The target was a group-specific protein from Bacillus.

Target sequence: MKGEVINMPPKPPKPKGPQTLSTGILRRHSNVVFITVDVMNVDPNNVHSVAVQMFDWSSNLPVVIPLLTPSIQFVSPNQAVFFFSDSLPLNLRVYEVRIVHPGDEDVVINVSGISGNPIFDPKEVDTVLQHDLVKLKLE

Starting antibody Fv, numbered sequentially along each chain: VH: QVQLVQSGAEVKKPGASVKVSCKAFGYTFTSYYIHWVRQAPGQGLEWVGWINTYSGNTNYAQKFQGRVTMTRDTSISTAYMELSRLRSDDTAVYYCARLPPLSTITNYFAYWGQGTMVTVSS VL: DIQMTQSPSSVSASVGDRVTIACRASQSIDNELNWYQQRPGKAPQLLIYAASTLQSGVPSRFSGSGSGTDFTLTINSLQPEDFATYYCQQTDEMPWTFGGGTKLEIK

Co-folded model of the target and the binder:
């Protein structure tokens, strides 16, 4: 019976389990060519898993946007991993990014839309910092 | 359909190395990690490590650190596991495995290769 | 590393019996526990993930329960195809670790 310890344990309490977070529907800046999800793990001890799905909502129904990177990635202690969509189709107008966050405070995740012009810049209107992500209660 | 096909059985002497391959079919190879799991005869399952097939980054169980190298060749959708300085207790079936598709964001091995028997004997 | 302890190591049972297999983790893993079935000469196949969720296509006679450190796989009304070895696996932290297995044999 170890899951319900009232005393402060020698090591930190286990983080909450995975949470599904969403950007909601974002309107694509015309210069955005692909979407990134940038994951930072500052947990000095643990590898964490992060999963990402991206949806094109332009038809009023969700259509999966392909990723170039693995859809589930493992981020080692004090490291980062990056998710990249494939090049977005020209007719994609609105999209959503969903993230399964491990629930650990030491894992921080931001979303950016990246232009394809010579600078390859993040676009402010397509950027969602972690504190602006919305928790979904799926099933 | 997703399929992982592994190279054939190997017999090696102590001190040698073995390289096992795992060729992926039916999906985009760089979109999923490949994990390696082994099973000694009559024994349970033991995780060896993973490779990010997109980046080539790896993570190995501490027990194998310094003896295992995982690589991949994206042009032929194939992952490799090489184990060096073999000893008799490395005798096992070696499996490659992959996580499920995005529709269920959970950590379990949904697809397994058929296994490769590696026998280490003098 | 998280140690996973399975019990019993083997069990003999008859077709139609109810069998319960236990799995204990050395620390809380919340619900991050999977159950696999392995037939001789074959790779393991997933039965249950997240402690209690049946994989698609798995018969409803299989069920999983538990959270934290103590978990149970139950097989109601055993069928001939259920005689195999069963493994639990935690996926709460790396390295992912398996229980030692439970061999289910026909009586």

All structures and outcomes here were computed predictions, and no binding was measured.

## Mutant 1: heavy-chain N52Q

Heavy-chain N52Q greatly underperformed the starting sequence in silico and was dropped. The asparagine had hydrogen-bonded to target Q73, whereas the glutamine mutant could not be placed reliably on the target. Glutamine carries the same amide one carbon farther out, so reach probably mattered here.

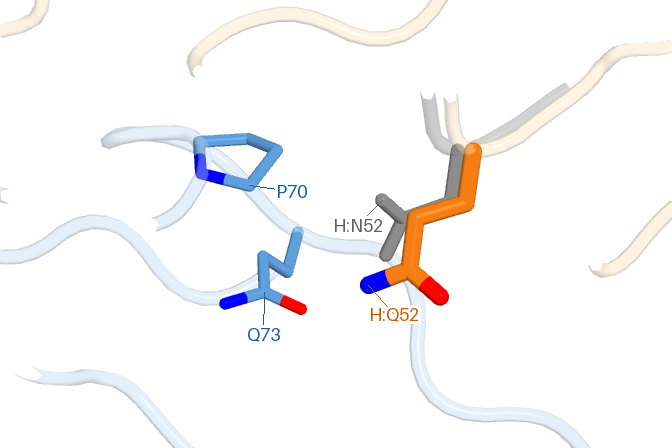
Heavy-chain N52Q overlaid on the earlier pose near target P70 and Q73, with the old side chain gray, the new one orange and target residues blue. These views use one predicted model apiece and draw its polar contacts as dashes; a bond that most other predictions lack is treated as absent in the text.

## Mutant 2: heavy-chain L102I

Heavy-chain L102I was superior by the score, and this mutant became the parent sequence. Leucine had rested against target Q53 and S71, while isoleucine lay along target A51, V52 and Q53. Moving the branch closer to the backbone may have fitted this CDR-H3 side chain more neatly to the target strand.

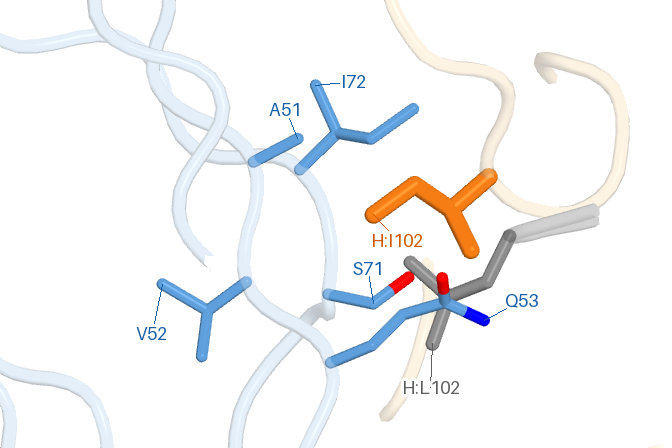
Heavy-chain L102I with target A51, V52, Q53, S71 and I72.

## Mutant 3: heavy-chain S31T

With heavy-chain S31T, the design outperformed the parent sequence in silico, and the replacement was kept. Both residues made the same backbone-to-backbone hydrogen bond with target S71, so the contacts did not explain the gain. Threonine's branching might have steadied CDR-H1.

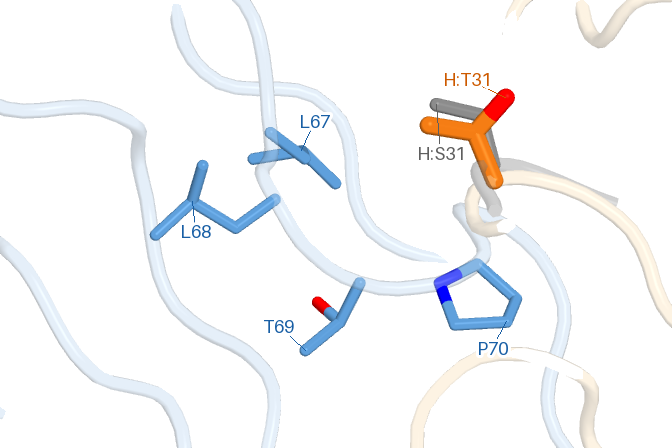
Heavy-chain S31T beside target L67, L68, T69 and P70.

## Mutant 4: light-chain D30S

Light-chain D30S came out about level with the parent sequence and was not retained. Aspartate had leaned against target K14, but serine found no lasting contact. The hydrogen bond from the light-chain S28 backbone to target K14 also disappeared, as did the contact between heavy-chain I105 and target V100. Meanwhile, heavy-chain I102 reached target I72, so the losses were presumably either minor or offset.

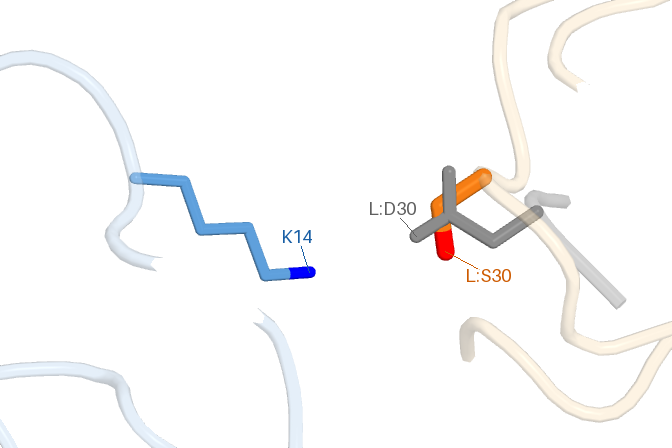
Light-chain D30S beside target K14.

## Mutant 5: light-chain M94F

By the score, light-chain M94F made little difference, and methionine stayed. Either side chain sat against target V47 and F74 from CDR-L3, and the mutant added a contact between heavy-chain I102 and target S71. This hydrophobic patch apparently accepted a flexible chain or an aromatic ring about equally.

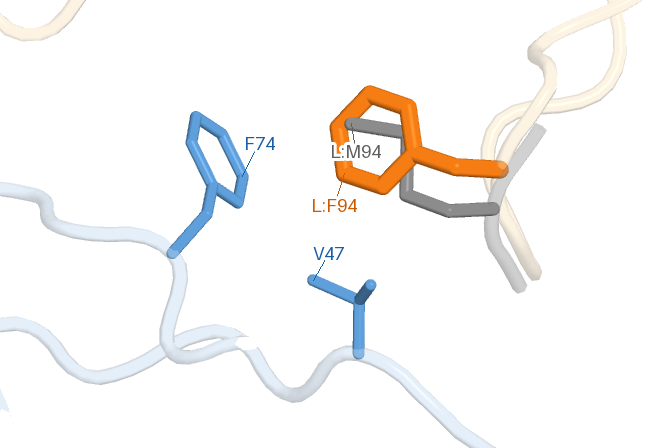
Light-chain M94F with target V47 and F74.

## Mutant 6: heavy-chain T31N

Heavy-chain T31N roughly matched the parent sequence in silico, so threonine remained. Asparagine preserved the backbone hydrogen bond to target S71 and added hydrogen bonds to the backbone of target L67 and T69. A polar group must give up water to make such bonds, which may be why they brought no net benefit.

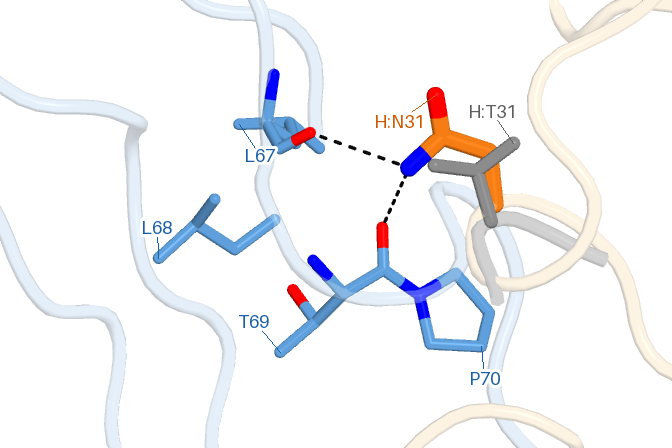
Heavy-chain T31N beside target L67, L68, T69 and P70.

## Mutant 7: heavy-chain Y54E

Heavy-chain Y54E was far inferior by the score and was discarded. In the parent sequence, this CDR-H2 tyrosine covered target L68, T69, P70 and F84. With glutamate, no dependable arrangement of the complex emerged. The likely cost was trading a broad ring for a charge against a largely nonpolar surface.

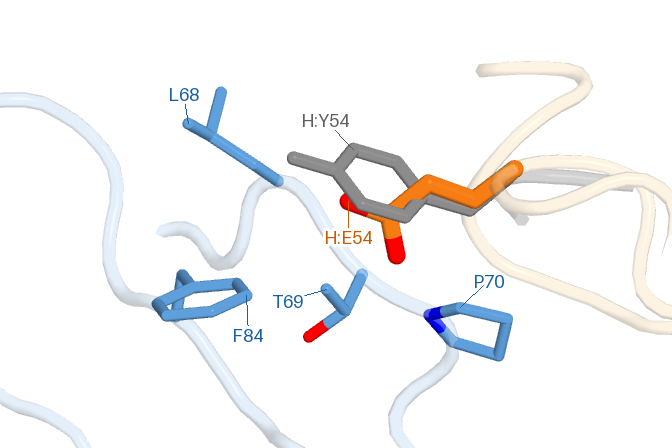
Heavy-chain Y54E overlaid on the parent pose, with target L68, T69, P70 and F84.

## Mutant 8: heavy-chain Y33S

The heavy-chain Y33S mutant underperformed by a wide margin in silico, leaving the parent sequence unchanged. Tyrosine had nestled against target P70, Q73 and F74 while hydrogen-bonding to the backbone of that F74. With serine, the antibody's placement became uncertain. Serine retains a hydroxyl, but it was probably too short to reach the same partner or fill the space left by the ring.

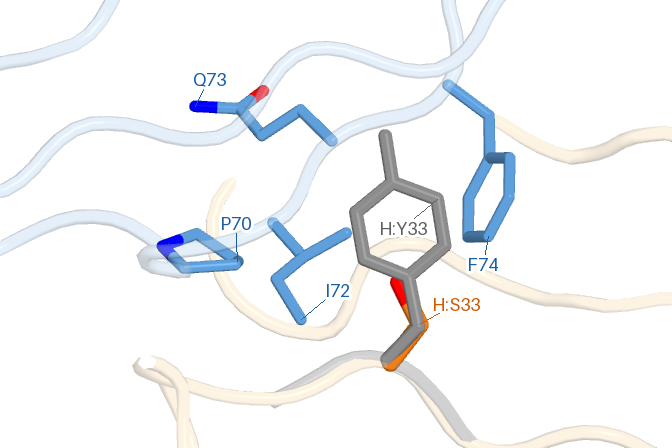
Heavy-chain Y33S overlaid on the parent pose, with target P70, I72, Q73 and F74.

## Mutant 9: heavy-chain Y33N + N52F

Heavy-chain Y33N + N52F proved greatly inferior by the score, and neither replacement was kept. The pair removed both the tyrosine that engaged target P70, Q73 and F74 and the asparagine that bonded to target Q73, and no convincing complex was predicted. A ring at heavy-chain 52 evidently did not make up for the one lost at 33, although the separate effects could not be resolved.

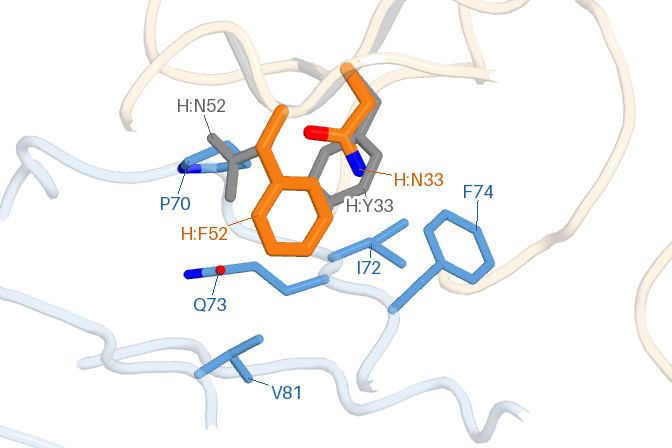
Heavy-chain Y33N + N52F overlaid on the parent pose, with target P70, I72, Q73, F74 and V81.

## Mutant 10: heavy-chain N52M + light-chain M94I

In silico, heavy-chain N52M + light-chain M94I severely underperformed and was set aside. The original residues had supplied, respectively, a hydrogen bond to target Q73 and packing against target V47 and F74. The mutant gave no trustworthy pose. Methionine cannot reproduce the amide's hydrogen bonding, and the earlier N52Q result made the heavy-chain replacement a reasonable suspect, but light-chain M94I was never tested alone.

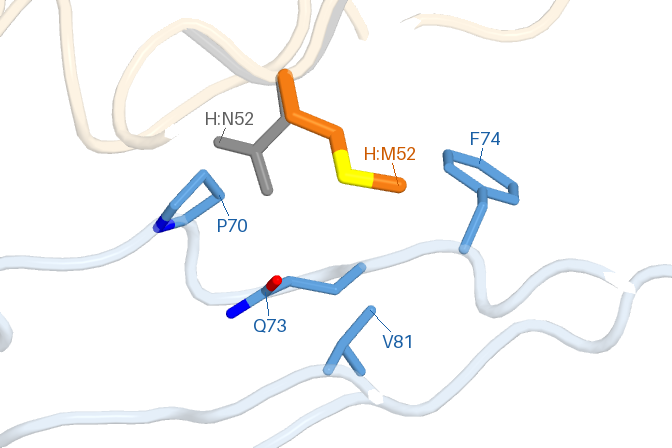
Heavy-chain N52M overlaid on the parent pose, with target P70, Q73, F74 and V81.

## Mutant 11: heavy-chain I102T

Heavy-chain I102T was on a par with the parent sequence by the score and was not adopted. Isoleucine touched target A51 and Q53 in this parent, while threonine touched target I72 instead. Both branch at the beta carbon, unlike the less favored leucine, suggesting that shape counted for more than hydrophobicity or any particular contact.

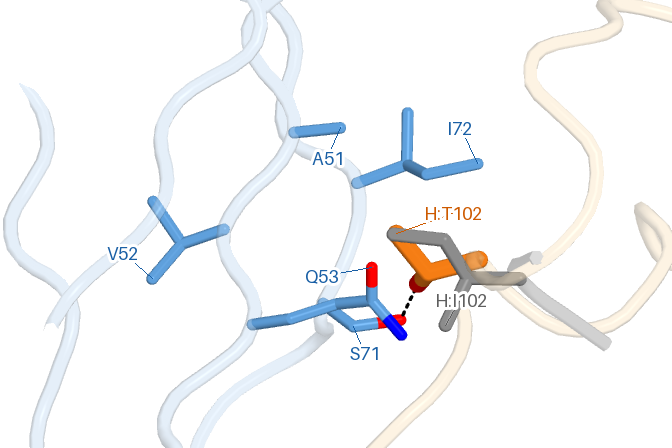
Heavy-chain I102T with target A51, V52, Q53, S71 and I72.

## Mutant 12: heavy-chain T31G + light-chain D92Y

The combination heavy-chain T31G + light-chain D92Y underperformed in silico and went no further. Glycine still made the backbone hydrogen bond to target S71. Tyrosine, however, gave up the aspartate's salt bridge to target K14 without finding a stable contact, and the light-chain S28 backbone lost its bond to that lysine too. The missing charge pair, a looser CDR-H1, or both could have been responsible.

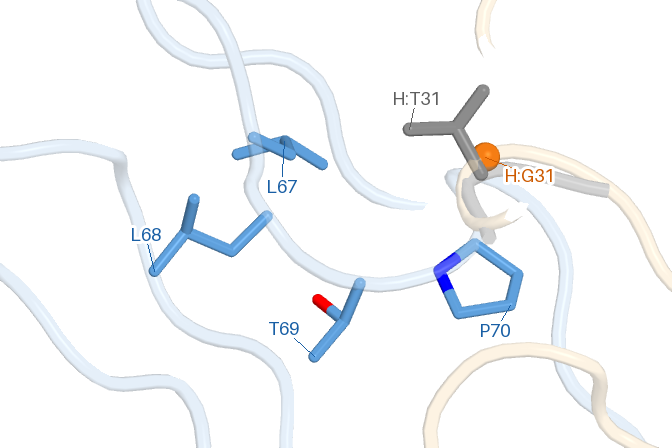
Heavy-chain T31G beside target L67, L68, T69 and P70.

## Mutant 13: heavy-chain P100G + light-chain I29F

Heavy-chain P100G + light-chain I29F outperformed the parent sequence in silico, and both replacements were carried forward. Glycine, like proline, only grazed target I72. The light-chain isoleucine had brushed target K14, and phenylalanine made no consistent target contact. Elsewhere, heavy-chain I102 gained packing against target I72. An indirect adjustment of loop shape was plausible, but neither replacement could be credited alone.

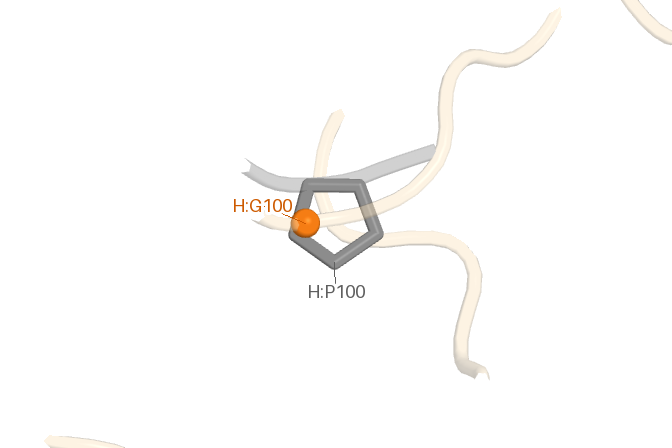
Heavy-chain P100G, with no target residue near enough to be drawn.

## Mutant 14: heavy-chain T104G

Heavy-chain T104G was superior to the updated parent sequence by the score and was retained. Threonine had made no persistent contact, and glycine only skimmed target V100, but light-chain E32 now settled against target P18. Removing the side chain may have let CDR-H3 relax and the neighboring light chain approach more closely.

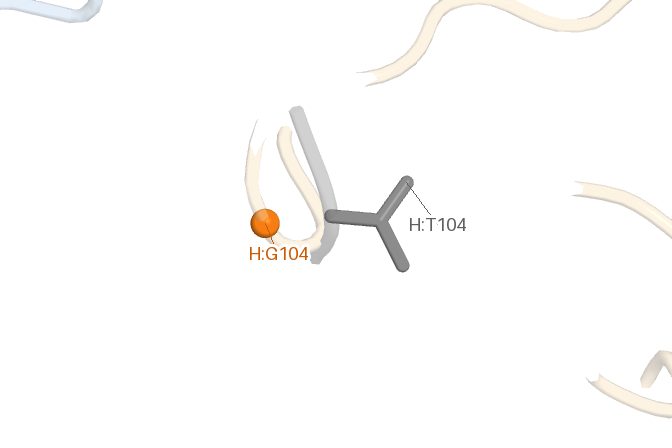
Heavy-chain T104G, with no target residue within drawing range.

## The resulting design

Mutant 14 was the best overall and far outperformed the starting sequence in silico. It carried heavy-chain S31T + P100G + L102I + T104G together with light-chain I29F.

Final sequence: VH: QVQLVQSGAEVKKPGASVKVSCKAFGYTFTTYYIHWVRQAPGQGLEWVGWINTYSGNTNYAQKFQGRVTMTRDTSISTAYMELSRLRSDDTAVYYCARLGPISGITNYFAYWGQGTMVTVSS VL: DIQMTQSPSSVSASVGDRVTIACRASQSFDNELNWYQQRPGKAPQLLIYAASTLQSGVPSRFSGSGSGTDFTLTINSLQPEDFATYYCQQTDEMPWTFGGGTKLEIK

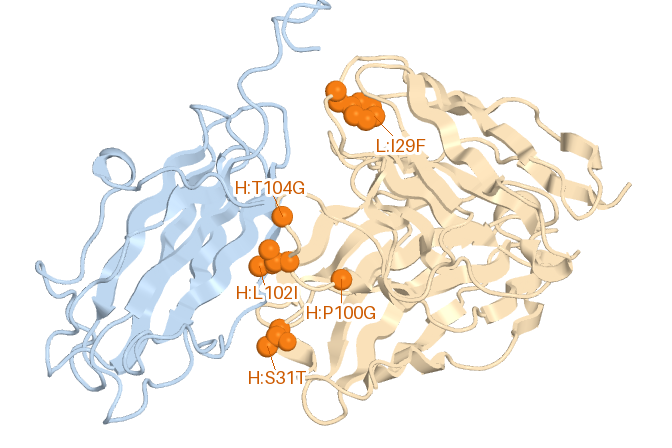
The whole final complex, with the target pale blue, the binder pale orange and side chains that differ from the start as orange spheres.

## What the predictions favored

The modelled interface centered on target L68 through F74. Heavy-chain Y33, H35, W50 and L99 and light-chain W96 surrounded target F74, while heavy-chain Y54 covered target L68 to P70. Heavy-chain I105 added packing against target P18, Q19 and V100. Polar links joined heavy-chain N52 to target Q73, heavy-chain N107 to target S49, and light-chain D92 to target K14. Several of these positions were never varied, so their importance rested on contacts alone.

On the heavy chain, the predictions favored tyrosines at 33 and 54, a short amide at 52, isoleucine or threonine at 102, and threonine or asparagine at 31. Glycine was favored at heavy-chain 104, and at 100 when paired with light-chain F29. Light-chain 94 accepted methionine or phenylalanine, and an acidic residue at light-chain 92 looked worth preserving, though that evidence came from a double mutant.

The clearest things to avoid were a small polar residue in place of heavy-chain Y33, a negative charge in place of heavy-chain Y54, and a longer side chain in place of heavy-chain N52.